# Reshaping a nanobody interface with a UspA domain

The target is a UspA domain-containing protein from Actinomycetota.

Target sequence: MKTIVLAYDESPEAGRALEKTVELAKVLSATVVVTSVAPVMHFAGRGIGPYDPADPPGRHRELAHDAVAILTEQGIVAKAVTALGEPGHTIVELADQEKAEMIVLGMSHHPHLSRIFGSVSEDVAHHAHCDVLLVH

Starting nanobody, numbered sequentially along its chain: EVQLQESGGGLVQAGGSLRLSCAASGRTDSILLIGWFRQAPGKEREFVAEISWSGGNTYYADSVKGRFTISRDNAKNTVYLQMNSLKPEDTAVYYCAAWTGIFDTDDYWGQGTQVTVSS

Predicted complex (target, then binder):
Amino acid sequence: MKTIVLAYDESPEAGRALEKTVELAKVLSATVVVTSVAPVMHFAGRGIGPYDPADPPGRHRELAHDAVAILTEQGIVAKAVTALGEPGHTIVELADQEKAEMIVLGMSHHPHLSRIFGSVSEDVAHHAHCDVLLVH
Amino acid sequence: EVQLQESGGGLVQAGGSLRLSCAASGRTDSILLIGWFRQAPGKEREFVAEISWSGGNTYYADSVKGRFTISRDNAKNTVYLQMNSLKPEDTAVYYCAAWTGIFDTDDYWGQGTQVTVSS
Repeated sequence: MKTIVLAYDESPEAGRALEKTVELAKVLSATVVVTSVAPVMHFAGRGIGPYDPADPPGRHRELAHDAVAILTEQGIVAKAVTALGEPGHTIVELADQEKAEMIVLGMSHHPHLSRIFGSVSEDVAHHAHCDVLLVH
Repeated sequence: EVQLQESGGGLVQAGGSLRLSCAASGRTDSILLIGWFRQAPGKEREFVAEISWSGGNTYYADSVKGRFTISRDNAKNTVYLQMNSLKPEDTAVYYCAAWTGIFDTDDYWGQGTQVTVSS
């Protein structure tokens, strides 16, 4: 059975990536693994654990679950896997573990702070061992 | 290896309060955070609240914000969920889970404790 990994967040591009994943999963009869990655925090000082308090793992659990609910409503077999780590590396690691045939993610265009998403998609495209679909 | 034991569930009237406990034992130095989840009959398990093992950072699902408070007693390796202003829709089996790896598929889970809120 074919597997697609969908990397998901709250952005409009992630919403379009979810829509594209619905289309592809139906055509391919694929299962979908939805991931949302909580980034590890820089240790620039404040003594709080490795997680960014503004971007907590529980938020990513809710995001992934919501996307799975949408996929399930469309008749697609899906599961959520929430993760902690550097997003690009972690997405590729999950895809390898799931033996995914494709990674789908949104490509966010944005102000300077949002370039983190651009670097994530670049990192995934460079290191993935399967097809990568970037959705604009 | 981490073991988790929930306690404190029971029957309570709407508007009442309960405090759940989650006692952790084993390799507790490997725990990154503890979360509470709940599953009502015929529904999927849903996230409720979480607290980091160090630092005490918390996050809550929207459905419980302002009513539930998660806390940790560092000396006892125990996490608490104080549930106030309980509603019948809070009725569920409540589970705690310890996140120890990169992916939440590696989580350790307790056996669950029943909370029943009567109208």

Every structure and binding outcome here is a computed prediction, and nothing is measured.

## The binder's CDR loops

The first design replaces two binder residues: Y to E at position 59 and W to D at position 99. Y59 lies against target P56, G58 and R59 and hydrogen-bonds to E62, while W99 touches target P57, R61 and T82 through L84. Modelled binding drops sharply, and no reliable pose emerges. Repulsion between binder E59 and target E62 may contribute. The starting nanobody remains the running best.

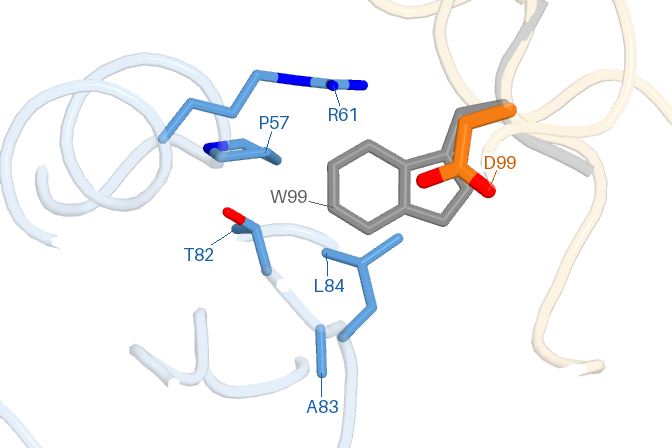
W to D at position 99, overlaid on the earlier pose, with the old side chain gray, the new one orange, and target P57, R61 and T82 through L84 blue. Each close-up shows one of several predicted models, with close polar atoms joined by dashes; the discussion ignores those that don't recur across predictions.

Next come L to W at position 32 and F to Y at position 103. L32 only grazes target L84, but F103 nestles among target V81, A83, T90, E93, L94 and Q97. Binding is expected to fall far below the running best. No dependable pose shows why, though this partly hydrophobic pocket may not accommodate a hydroxyl.

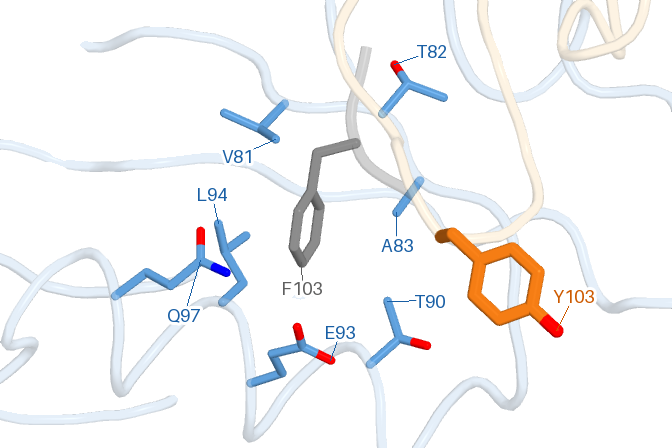
F to Y at position 103, overlaid on the earlier pose, among target V81, A83, T90 and L94.

Y to N at position 59 is paired with D to I at position 104. Y59 hydrogen-bonds to target E62; D104 forms a salt bridge with target R61 and hydrogen-bonds to T82. Predicted binding is severely impaired, and the pose is uncertain. One plausible cost is that isoleucine cannot make aspartate's polar side-chain bonds.

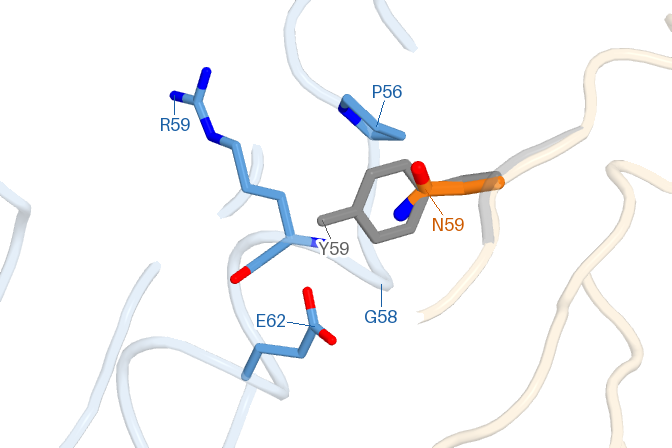
Y to N at position 59, overlaid on the earlier pose, near target P56, G58, R59 and E62.

L to K at position 33 and N to R at position 57 alter CDR1 and CDR2. L33 rests on target Y51 and P57, and N57 on target I48 and P53. Binding drops steeply in the model, which finds no convincing pose. Long, charged side chains may suit these largely nonpolar surfaces poorly.

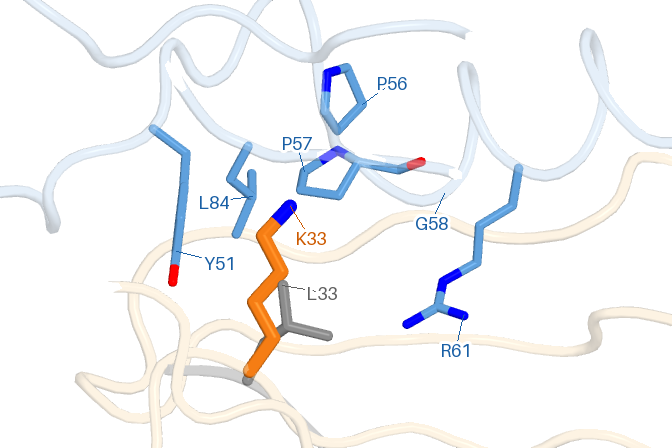
L to K at position 33, overlaid on the earlier pose, near target Y51, P57 and R61.

Another design combines W to F at position 99 with T to P at position 105. W99 reaches from target P57 to L84, and T105 touches target V81. Binding is expected to decrease greatly. The pose is unresolved, but proline's restricted backbone could distort CDR3.

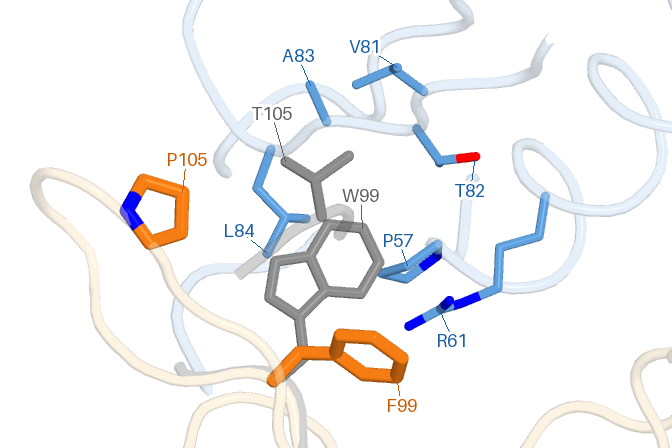
W to F at position 99 and T to P at position 105, overlaid on the earlier pose, near target R61, V81 and L84.

L to F at position 32 comes with I to Y at position 102. L32 brushes target L84, whose backbone hydrogen-bonds to that of binder I102. Computed binding is badly impaired, with no settled pose. The larger rings might crowd this backbone pairing.

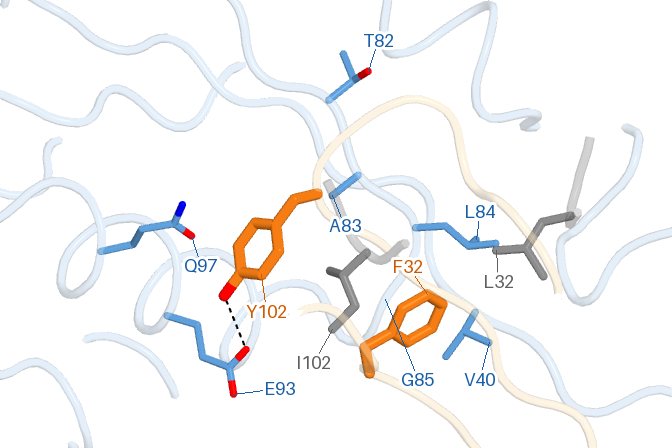
I to Y at position 102 and L to F at position 32, near target L84, G85 and E93.

I to N at position 102 and D to V at position 104 change residues whose backbones pair with target L84 and T82, respectively. The model predicts a large drop and cannot place the binder reliably. Losing the charge that meets target R61 is a possible cause.

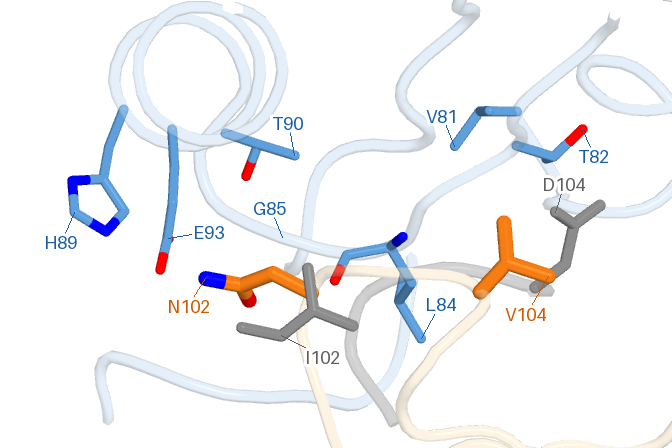
D to V at position 104 and I to N at position 102, near target T82, L84 and T90.

The next replacements are Y to S at position 59, where tyrosine reaches target E62, and T to W at position 105, where threonine meets target V81. Expected binding falls far short of the running best, without a trustworthy pose. Serine may be too short, tryptophan too bulky, or both.

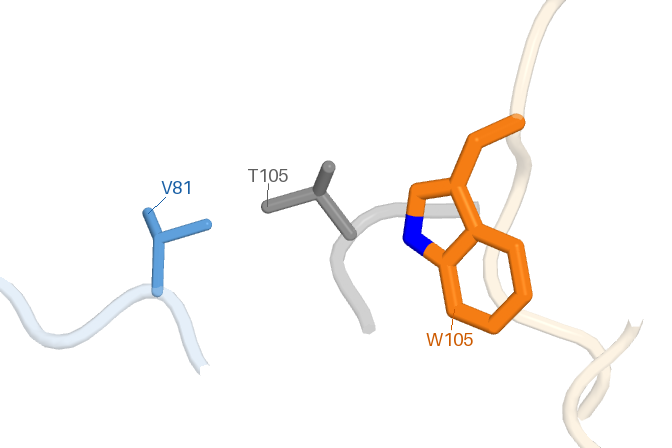
T to W at position 105, overlaid on the earlier pose, beside target V81.

L to S at position 32 accompanies Y to H at position 59. L32 scarcely meets the target, whereas Y59 covers target P56, G58 and R59 and bonds to E62. Predicted binding is greatly impaired, and the pose is in doubt. Histidine keeps a ring but may lack tyrosine's reach.

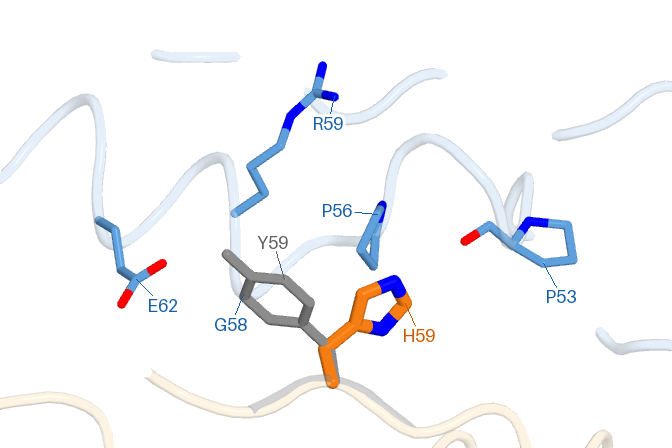
Y to H at position 59, overlaid on the earlier pose, near target P56, G58, R59 and E62.

## Around target R61 and the neighboring strand

Now take L to Y at position 33 with D to V at position 107. L33 contacts target Y51 and P57, and D107 forms a salt bridge with target R61. Modelled binding holds about steady, and the starting nanobody stays the running best.

Y33 keeps leucine's contacts, reaches target L84 and hydrogen-bonds to R61, while V107 has no lasting contact. Binder S52 and N57 gain hydrogen bonds to target Y51, but binder F47 leaves target G58 and E62, and binder W99 leaves target P57. These gains and losses may cancel.

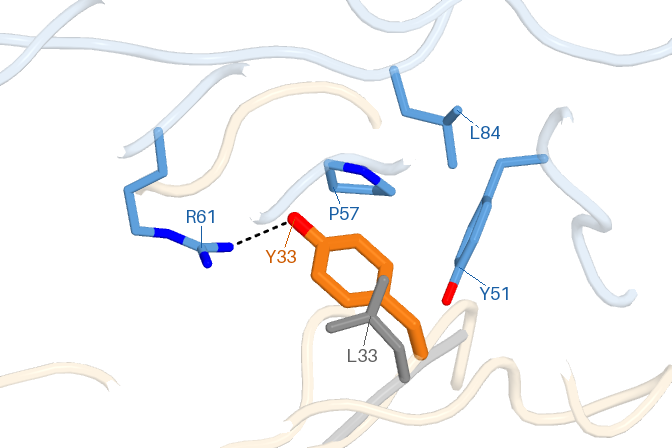
L to Y at position 33, among target Y51, P57, R61 and L84.

I to F at position 102 and D to R at position 104 revisit the partners of target L84, T82 and R61. Binding is expected to decrease sharply. No pose is reliable, but swapping an acid for a base could turn attraction to target R61 into repulsion.

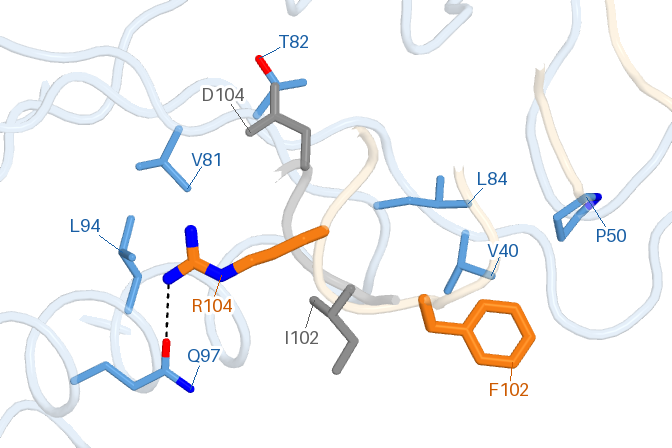
D to R at position 104 and I to F at position 102, near target V81, T82 and L84.

G to L at position 55 joins F to L at position 103. G55 skims target I48, and F103 sits between the target's strand and helix. Computed binding is heavily impaired, leaving the pose unclear. Leucine may underfill the pocket or restrict CDR2 where glycine allows flexibility.

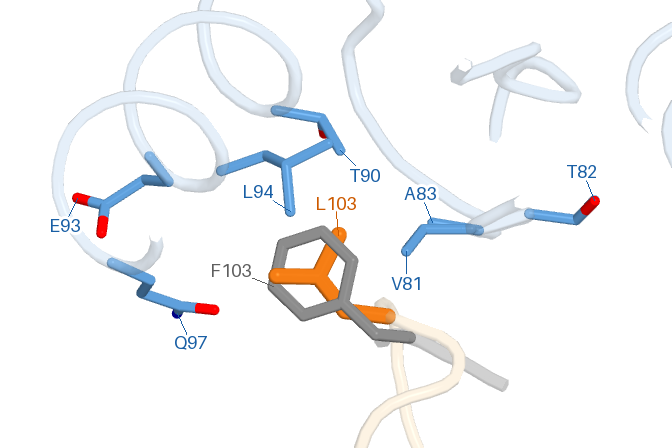
F to L at position 103, among target V81, A83, T90 and L94.

L to F at position 32, at the edge of target L84, returns alongside D to S at position 104, where aspartate engages target R61 and T82. Binding drops steeply according to the model, with no firm pose. Serine is polar but neutral, so charge may matter here, although F32 could also be responsible.

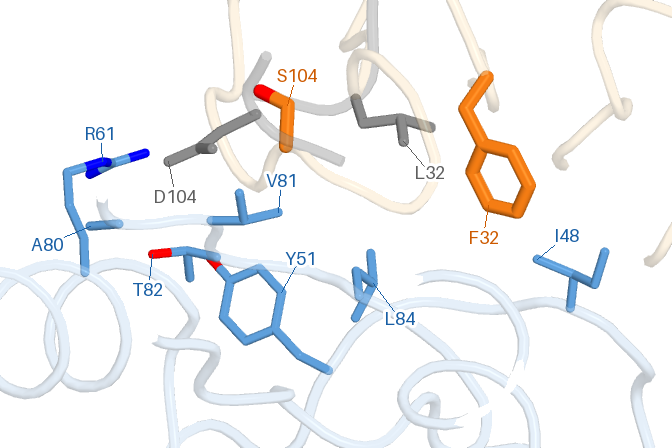
D to S at position 104 and L to F at position 32, near target I48, R61, T82 and L84.

## The target's I48 loop and the surface facing CDR3

The next design makes N to H at position 57 and I to V at position 102. N57 touches target I48 and P53, and I102 pairs with the backbone of target L84. Binding is expected to increase, and this becomes the running best. H57 touches only target P53, and V102 keeps the backbone bond, so the contacts do not explain the gain.

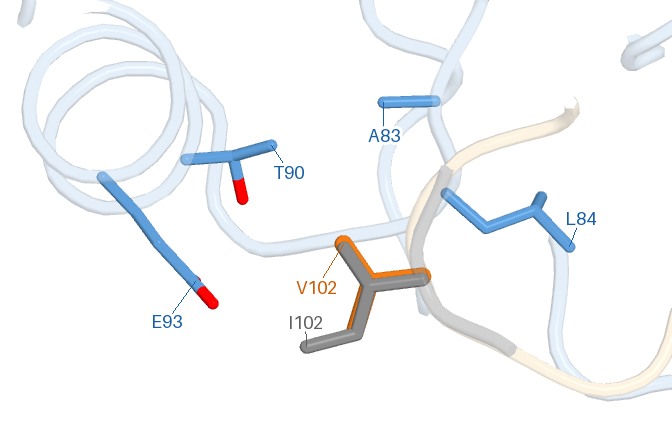
I to V at position 102, near target A83, L84, T90 and E93.

On that background come H to S at position 57 and G to P at position 101. H57 leans on target P53, while G101 has no persistent target contact. Predicted binding is severely impaired, with no credible pose. Serine may give up useful packing, or proline may bend CDR3 away from the target strand.

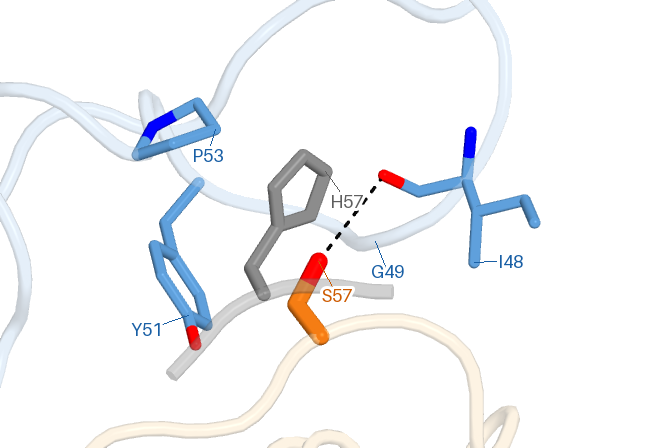
H to S at position 57, near target I48, G49, Y51 and P53.

Still carrying H57 and V102, the binder receives L to P at position 32 and W to R at position 99. L32 grazes target P50 and L84; W99 lies across target P57, R61 and T82 through L84. Modelled binding rises, and both replacements enter the running best.

P32 now rests on target I48, and binder D104 adds contact with target V81. R99 loses tryptophan's packing and sits near target R61, a like charge that would ordinarily be unfavorable. The new packing may compensate, but the contacts offer no clear explanation.

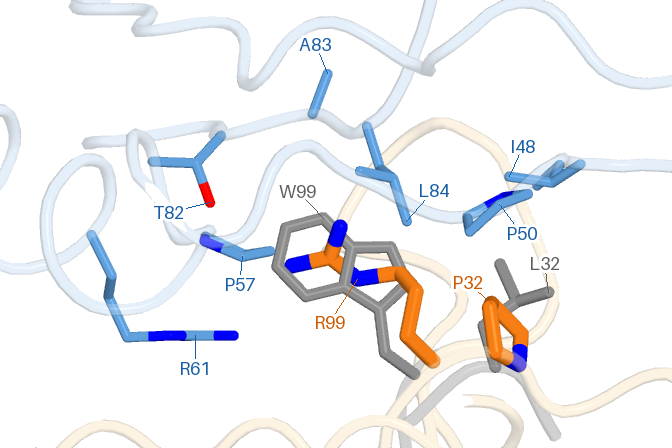
W to R at position 99 and L to P at position 32, near target I48, R61, T82 and L84.

From there, P to L at position 32 restores the original residue, together with V to Q at position 102. P32 touches target I48, and V102 bonds to target L84 through its backbone. Binding is expected to increase, making this the running best.

L32 retains contact with target I48. Q102 keeps the backbone bond and both touches and hydrogen-bonds to target T90, while binder R99 gains a hydrogen bond to target T82. Glutamine plausibly helps because its longer side chain ends in an amide suited to threonine, though its effect is not isolated.

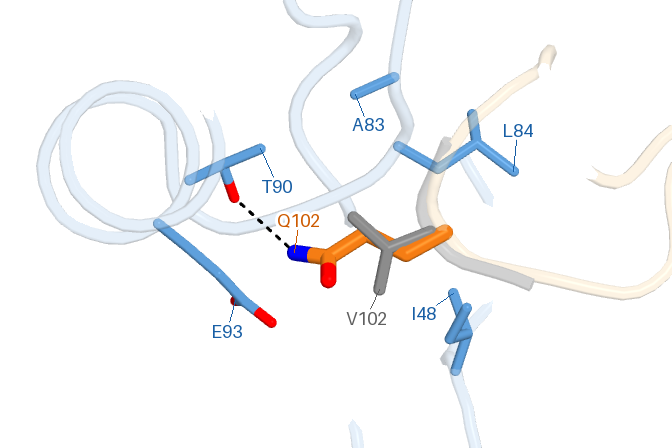
V to Q at position 102, near target A83, L84, T90 and E93.

That design then takes L to E at position 32 and R to Q at position 99. L32 contacts target I48, and R99 bonds to target T82 near R61. Predicted binding is greatly impaired, so neither replacement is kept.

E32 touches target G47 and I48 and hydrogen-bonds to the I48 backbone. Q99 bonds to target R61 instead of T82, and binder Y59 loses its packing against target E62. Those losses, or a charge beside hydrophobic I48, may outweigh the new bonds.

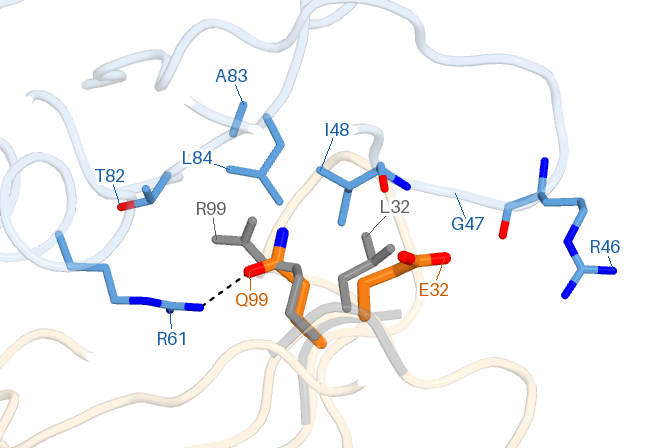
R to Q at position 99 and L to E at position 32, near target G47, I48, R61 and T82.

## The whole interface

The best design overall carries N to H at position 57, W to R at position 99 and I to Q at position 102. It is predicted to bind far better than the starting nanobody, and its modelled interface is confident.

Final sequence: EVQLQESGGGLVQAGGSLRLSCAASGRTDSILLIGWFRQAPGKEREFVAEISWSGGHTYYADSVKGRFTISRDNAKNTVYLQMNSLKPEDTAVYYCAARTGQFDTDDYWGQGTQVTVSS

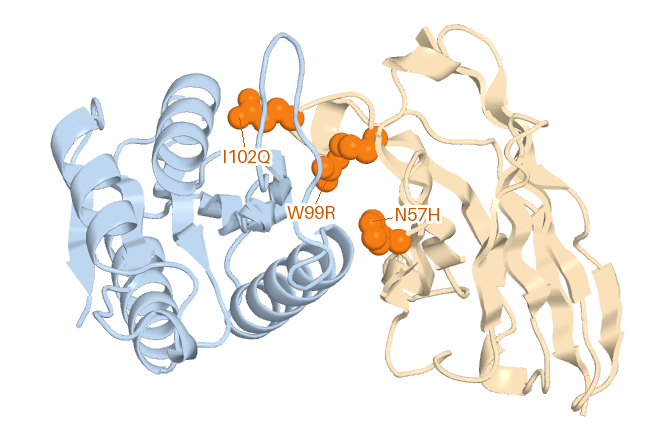
The final complex, with the target pale blue, the binder pale orange and side chains that differ from the start as orange spheres.

The predictions favor a CDR3 whose backbone pairs with target T82 and L84. Along it, they favor phenylalanine at binder position 103 for the pocket, aspartate at 104 for target R61 and T82, glutamine at 102 for target T90, and arginine at 99 for target T82. Elsewhere, they favor tyrosine at binder position 59 to reach target E62, and uncharged packing from positions 32, 33 and 57 against target I48, Y51, P53 and P57. Binder D107 appears dispensable, at least alongside Y33.

The predictions argue against replacing binder Y59, F103 or D104, putting aromatic rings at 32 or 102, or adding proline at 101 or 105. Because every design changes two positions together, each of these single-position preferences remains an inference.